Designing a minibinder for an XRE family transcriptional regulator

The target was an XRE family transcriptional regulator, possibly a single domain of it: MQSVPPLKLSAARNNAGLTQKEAAEKLGISYQTLSQYERNPSGVKLGMLQKMSELYGIPIEFIFFK

The starting binder was this: SARGDIDEIERILDEIEKADLEELRRKSDELIRLARRLAAENPSFRELERLLIKLVESARAAGGDGEERGAAAYLMRKVVERLRERAAAQ

The predicted pose of the binder on its target:
């Protein structure tokens, strides 16, 4: 069995075909807030990661790391 | 045994979803103990043990935030799935 390496939040968004502006609008946050989350994901609450997981169409475990 | 500990961890996850904050703390302590025993007896579980403990701590820190607790619970179940897969591969 092989563990799945973590994905950066920006990579997950890009794989979903969304710009930061599009993703921020759908998540209900500002563009600047999303940019901050992508640069420093350690402070992002699990609830927000779950919303990103649903929006980007990937299991939350692929973007949960540290 | 690893299987027995994993079974008990999974049972505790079911209770954590329904637990009030005091029960959550008590059940999370038990879960951490079992996870540490798994990794102590088989170092191949160490990565998964650390993830499980981190998620349990996130669930405790969530307090009354049901969305945060739900995400933590979901991820803990995914870790249990990986524990079972790894145990079965041995």
């Amino acid at each position: 069995m092989q563990s799945v390496p973590p994905l950066k939040l920006s990579a997950a968004r890009n794989n979903a075909g969304l710009t930061q502006k599009e993703a921020a609008e759908k998540l209900g946050i500002s563009y600047q807030t999303l940019s901050q989350y992508e640069r420093n994901p350690s402070g992002v609450k699990l609830g927000m990661l779950q919303k990103m997981s649903e929006l980007y169409g990937i299991p939350i475990e692929f973007i949960f790391f540290k | 045994s690893a299987r027995g500990d994993i079974d008990e961890i999974e049972r505790i996850l079911d209770e954590i979803e329904k637990a009030d904050l005091e029960e959550l703390r008590r059940k999370s302590d038990e879960l951490i103990r079992l996870a540490r025993r798994l990794a102590a007896e088989n170092p191949s579980f160490r990565e998964l043990e650390r993830l499980l403990i981190k998620l349990v701590e996130s669930a405790r820190a969530a307090g009354g935030d049901g969305e945060e607790r739900g995400a933590a619970a979901y991820l803990m179940r995914k870790v249990v799935e990986r524990l079972r897969e790894r145990a079965a591969a041995q």

All the structures and outcomes here are model predictions, and none was tested experimentally.

We begin with valine in place of the binder's Arg86, for which the predicted verdict was neutral. Arg86, in the fourth helix, had rested against the target's Met1, while valine found no lasting partner. The binder shifted, bringing its Tyr74 into a hydrogen bond with the target's Glu61 and its Lys78 against the target's Phe65, but drawing its Glu68 away from the target's Lys45. These changes may have cancelled out. The starting design remained the running best.

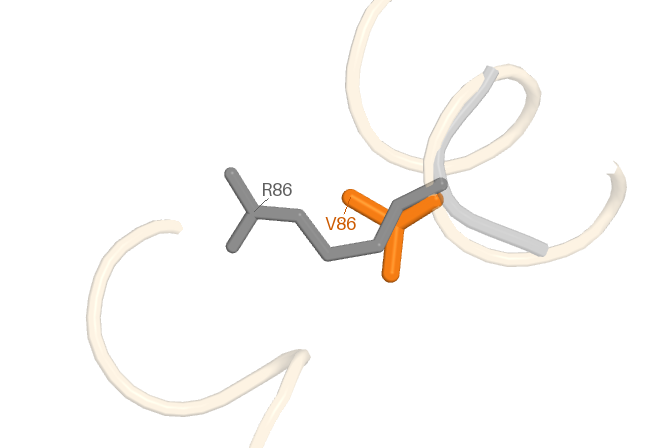
Valine (orange) in place of the binder's Arg86 (gray), with the old binder overlaid on the new pose; target residues, blue in the close-ups, are too distant to appear here. Throughout, dashed lines are the polar contacts of just the one model drawn; only those that persist from model to model count as bonds in the text.

Incorporating tryptophan in place of the binder's Ala71 was predicted to leave affinity about the same. This fourth-helix alanine lay against the target's Leu46, and the large indole ring also reached the target's Gln50 and Ile60. The binder moved as well, so the cost of making room may have offset the extra contact. Alanine stayed.

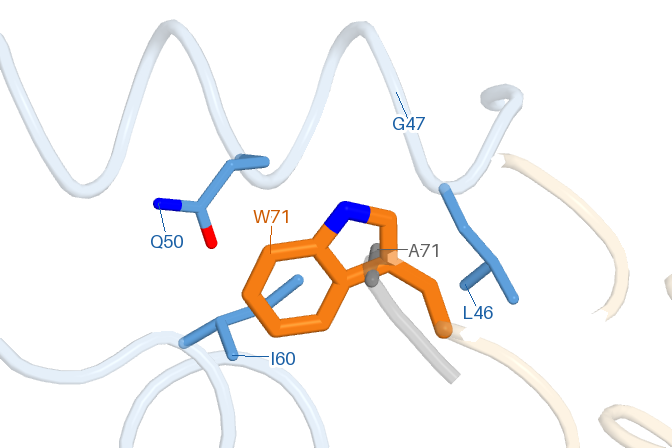
Tryptophan in place of the binder's Ala71, with the target's Leu46, Gly47, Gln50 and Ile60.

With serine in place of the binder's Glu85, the design was expected to come out level with the running best. Neither side chain engaged the target steadily. The binder shifted and made the same trade of contacts as with Val86, which suggests that this rearrangement was not specific to either substitution. Serine was not kept.

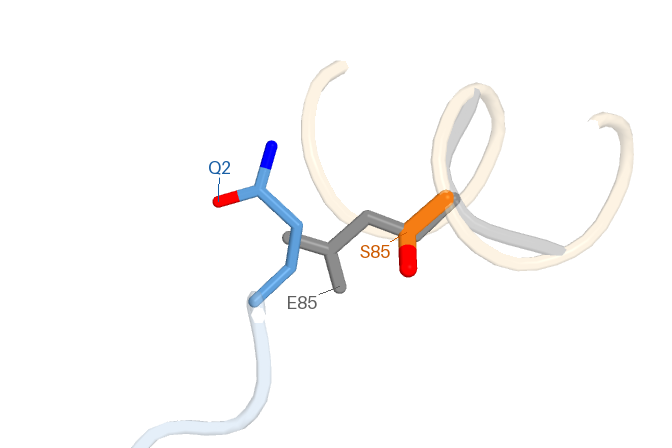
Serine in place of the binder's Glu85, near the target's Gln2, with the old binder overlaid on the new pose.

Applied to the running best, phenylalanine in place of the binder's Leu75 favored binding in the model. From the fourth helix, leucine had met the target's Ile60 and Phe64. The ring lay among the target's Leu46, Leu49, Gln50, Ser53, Ile60 and Ile63. A broad, flat side chain probably filled this largely hydrophobic site more completely, and this design became the running best.

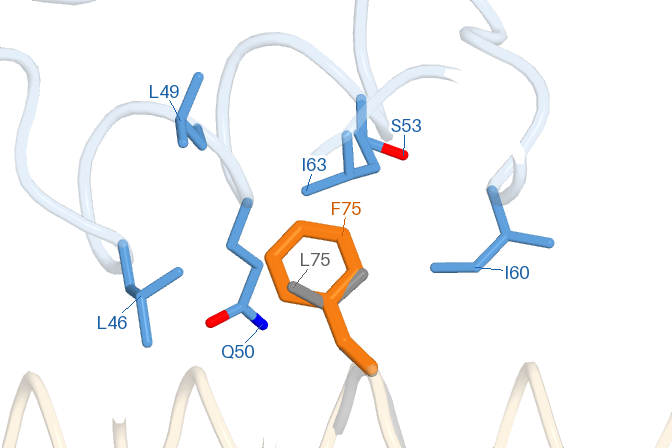
Phenylalanine in place of the binder's Leu75, the old binder overlaid on the new pose, with the target's Leu46, Leu49, Gln50, Ser53, Ile60 and Ile63.

For tyrosine in place of the binder's Glu67, the computed verdict was unfavorable. The glutamate had grazed the target's Gly47 and Lys51, whereas tyrosine held no steady contact. Losing a negative charge near that lysine may have mattered more than a new contact between the binder's Leu55 and the target's Leu46. Glutamate was retained.

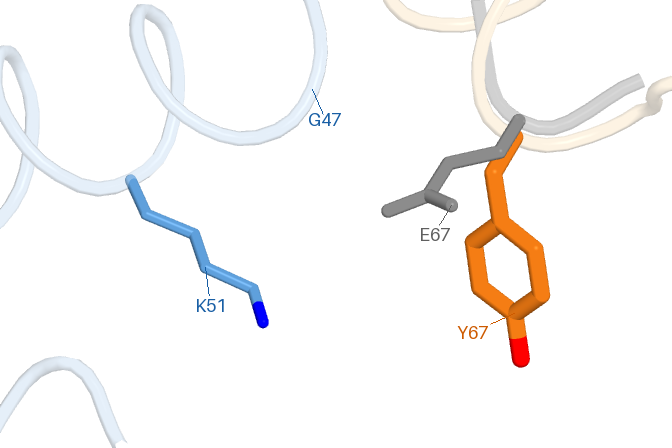
Tyrosine in place of the binder's Glu67, with the target's Gly47 and Lys51.

Incorporating isoleucine in place of the binder's Ala72 was predicted to reduce affinity sharply. Alanine, in the fourth helix, had just brushed the target's Leu46, and with isoleucine the model could not place the binder reliably. There was probably too little room for a branched side chain, so the running best stood.

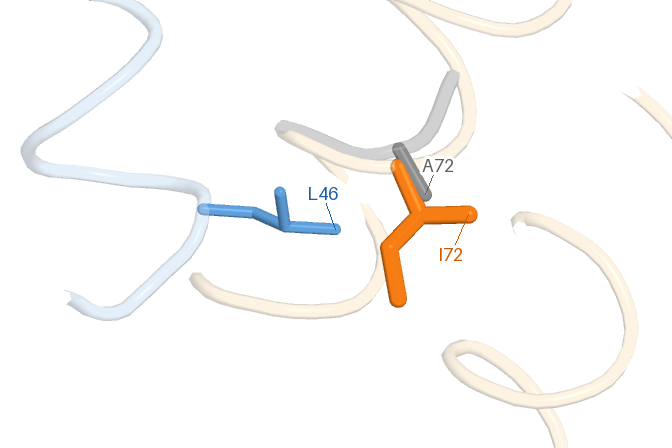
Isoleucine in place of the binder's Ala72, with the target's Leu46.

Leucine in place of the binder's Ser58 gave a design expected to be level with the running best. This third-helix position went from skimming the target's Leu46 to resting against it, and the binder's Arg82 met the target's Glu61. The contacts do not explain why that brought no benefit. Serine stayed.

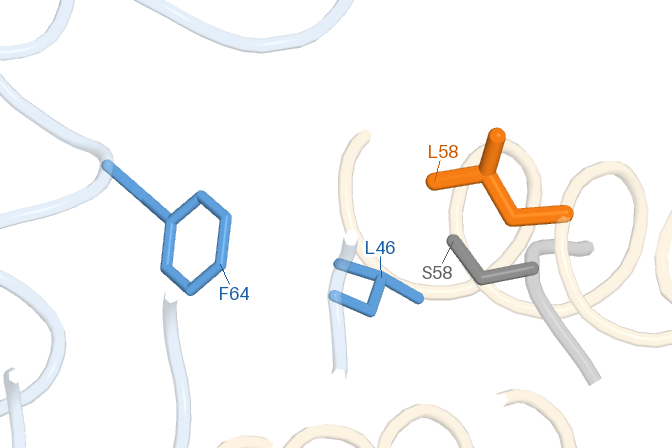
Leucine in place of the binder's Ser58, with the target's Leu46 and Phe64.

Applied to the running best, tyrosine in place of the binder's Ala72 strongly disfavored predicted binding. Alanine's light touch on the target's Leu46 again gave way to an uncertain placement of the whole binder. A branched side chain and an aromatic one had fared alike, pointing to size as the problem. Alanine was kept.

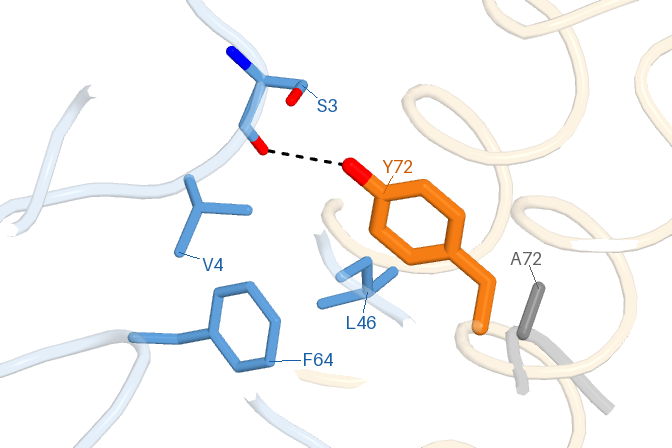
Tyrosine in place of the binder's Ala72, with the target's Ser3, Val4, Leu46 and Phe64.

Looking at serine in place of the binder's Glu47, the predicted verdict was neutral. The glutamate, in the third helix, had no regular partner, and serine only brushed the target's Phe65. Removing the negative charge was apparently not enough to matter, and the running best was unchanged.

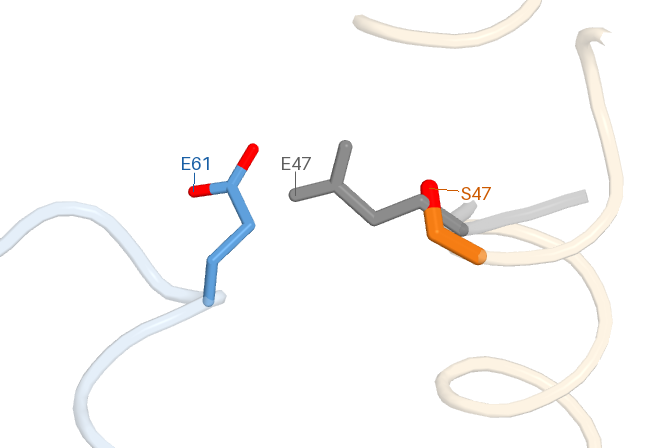
Serine in place of the binder's Glu47, near the target's Glu61.

Incorporating lysine in place of the binder's Glu47 was predicted to boost affinity. Unlike glutamate, lysine settled against the target's Phe65. Its long hydrocarbon stem can cover an aromatic ring as serine cannot, and its positive charge may have suited both that ring and the target's nearby Glu61. Lys47 joined Phe75 in the running best.

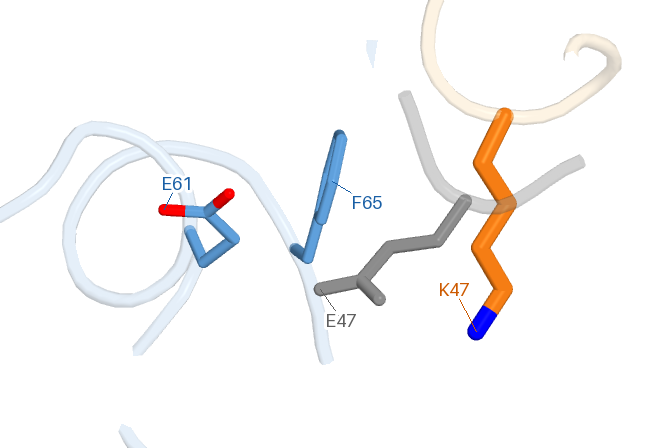
Lysine in place of the binder's Glu47, with the target's Glu61 and Phe65.

With tyrosine in place of the binder's Val79, the design was expected to fall behind the running best. Both side chains only grazed the target's Ile60 from the fourth helix, although the binder's Ser58 now leaned on the target's Leu46. The contacts leave this loss unexplained. Valine stayed.

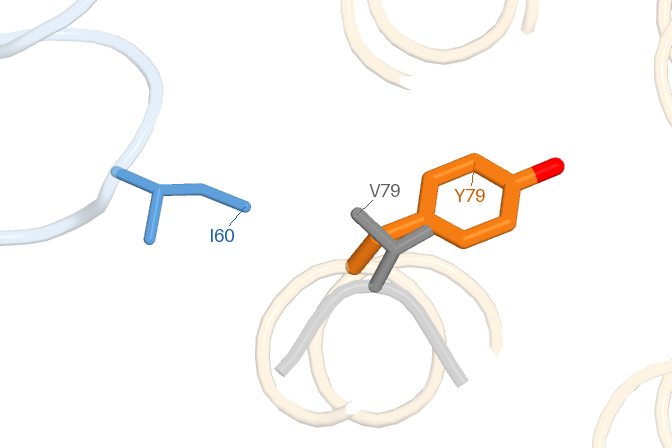
Tyrosine in place of the binder's Val79, with the target's Ile60.

Applied to the running best, tyrosine in place of the binder's Glu68 heavily disfavored binding in the model. This fourth-helix glutamate had lain against the target's Lys45 and Leu46 and hydrogen-bonded to the backbone of the target's Leu46 and Gly47. With tyrosine, no dependable arrangement emerged. A carboxylate suits the exposed backbone amides at the start of a helix, and a bulky phenol probably could not replace that anchor. Glutamate was kept.

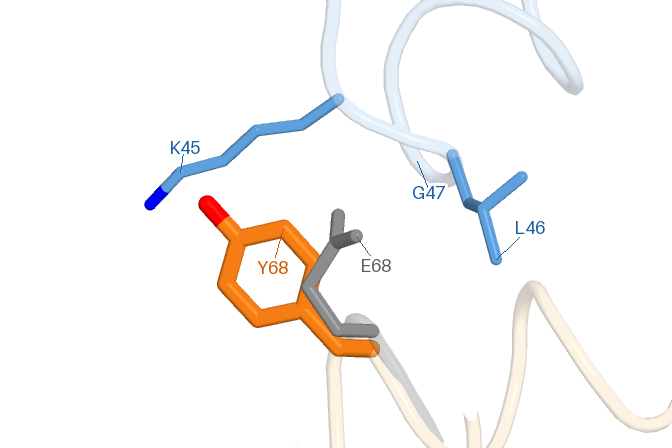
Tyrosine in place of the binder's Glu68, overlaid on the earlier pose, with the target's Lys45, Leu46 and Gly47.

For leucine in place of the binder's Phe75, a return to the original residue, the computed verdict was strongly unfavorable. Leucine kept the target's Leu46, Ile60 and Phe64, all of which the ring had by then been touching, but lost the target's Leu49, Gln50, Ser53 and Ile63. The binder's Lys78 also left the target's Ile60, and gains along the third helix evidently did not compensate. This reinforced the case for filling the site, and phenylalanine stayed.

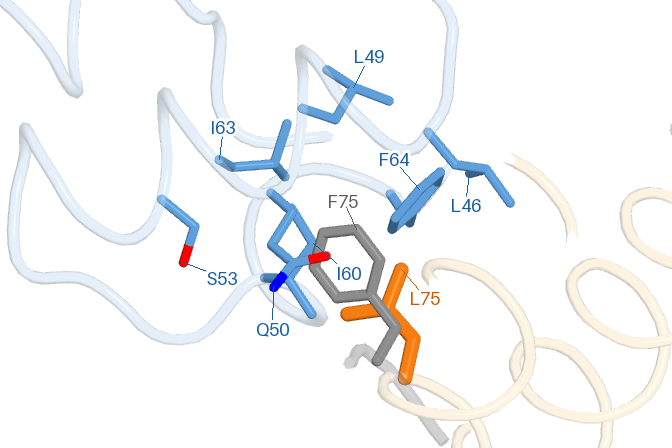
Leucine in place of the binder's Phe75, with the target's Leu46, Leu49, Gln50, Ser53, Ile60, Ile63 and Phe64.

Incorporating asparagine in place of the binder's Tyr74 was predicted to lower affinity greatly. The tyrosine had lain along the target's Gln50, which the shorter asparagine scarcely reached. The binder's neighboring Phe75 also lost the target's Ser53, while the third helix gained contacts with the target's Leu46 and Phe64. The broad ring probably supplied cover that a small amide could not, and it was retained.

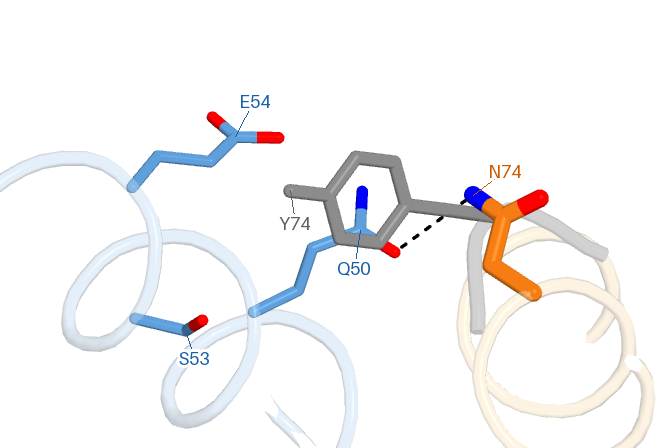
Asparagine in place of the binder's Tyr74, with the target's Gln50, Ser53 and Glu54.

Threonine in place of the binder's Phe75 gave a design expected to land far behind the running best. Where the ring had spanned the target's hydrophobic site from Leu46 to Phe64, threonine left the model unsure how the proteins met. Smaller and more polar even than leucine, it presumably left the site unfilled. Phenylalanine remained.

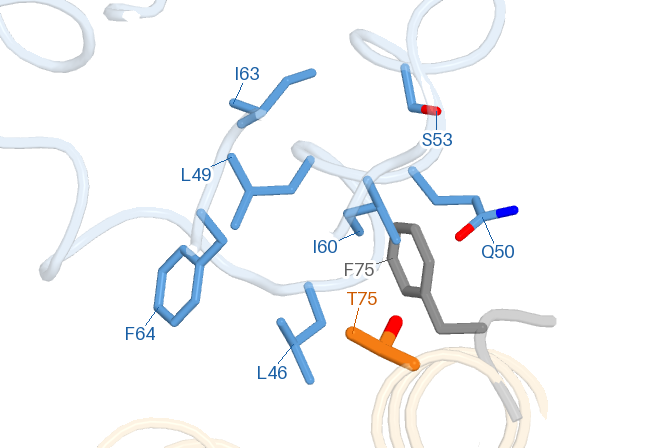
Threonine in place of the binder's Phe75, with the target's Leu46, Leu49, Gln50, Ser53, Ile60, Ile63 and Phe64.

Applied to the running best, methionine in place of the binder's Ala71 strongly disfavored predicted binding. Alanine had sat against the target's Leu46, and with methionine no trustworthy complex emerged. Size alone cannot explain this, because tryptophan had been tolerated. That design had Leu75 and a shifted binder, however, so the arrival of Phe75 may have left less room. Alanine stayed.

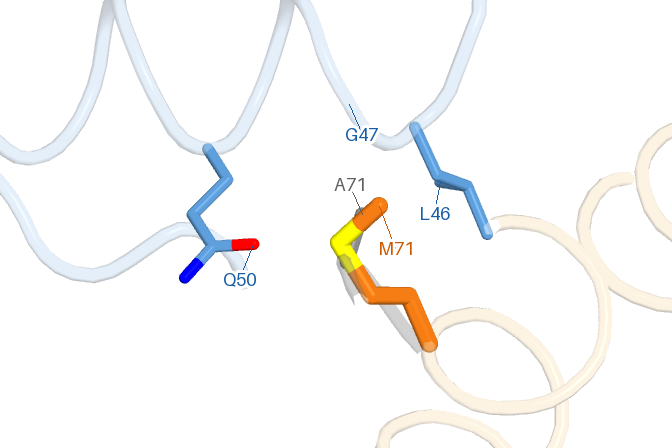
Methionine in place of the binder's Ala71, with the target's Leu46, Gly47 and Gln50.

Looking at tyrosine in place of the binder's Leu48, the predicted verdict was strongly favorable. From the third helix, leucine had only skimmed the target's Phe65. Tyrosine lay against the target's Ile60 and Phe65 and hydrogen-bonded to its Glu61, though the binder's Phe75 let go of the target's Ser53. A ring tipped with a hydroxyl seemed well matched to hydrophobic surface bordered by an acid, and the substitution was carried forward.

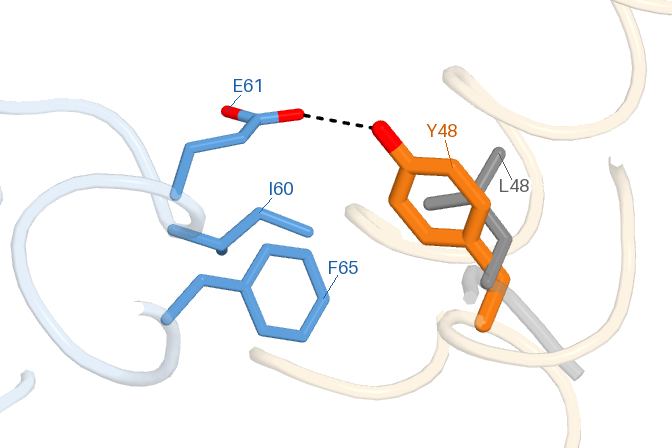
Tyrosine in place of the binder's Leu48, with the target's Ile60, Glu61 and Phe65.

That design, carrying Lys47, Tyr48 and Phe75, was the best overall, with a confidently modelled interface and far better predicted binding than the start: SARGDIDEIERILDEIEKADLEELRRKSDELIRLARRLAAENPSFRKYERLLIKLVESARAAGGDGEERGAAAYFMRKVVERLRERAAAQ

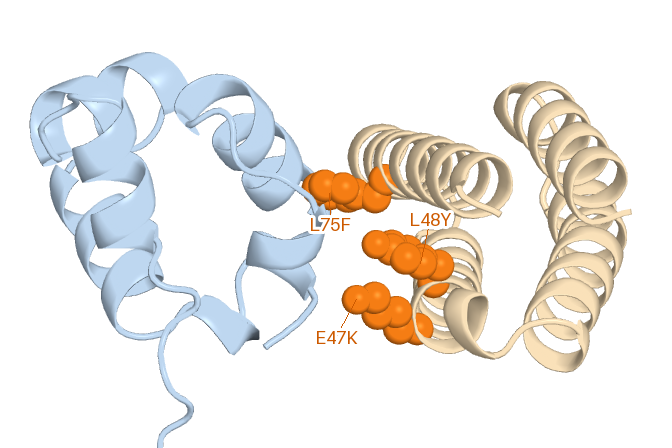
The final complex, with the target in pale blue, the binder in pale orange and the side chains that differ from the start as orange spheres.

So what did this target want? The predictions favored a large hydrophobic ring at binder position 75, among the target's Leu46, Leu49, Gln50, Ile60, Ile63 and Phe64. They favored tyrosine at binder position 48, meeting the target's Ile60, Glu61 and Phe65, and lysine at 47, beside that same Phe65. They also supported keeping the binder's Glu68 on the backbone of the target's Leu46 and Gly47, and the binder's Tyr74 along the target's Gln50. In the final model, salt bridges joined the binder's Glu67 to the target's Lys51 and the binder's Arg82 to the target's Glu61, while the binder's Leu51 and Leu55 added hydrophobic contact, though those leucines and Arg82 were never varied.

On the binder, the predictions argued against shrinking positions 74 or 75, enlarging Ala72, putting methionine at 71 alongside Phe75, or placing tyrosine at 67, 68 or 79. Extra contact alone, as with Leu58 or Trp71, brought no predicted gain, so added bulk was favored only where its shape and chemistry appeared to match the target.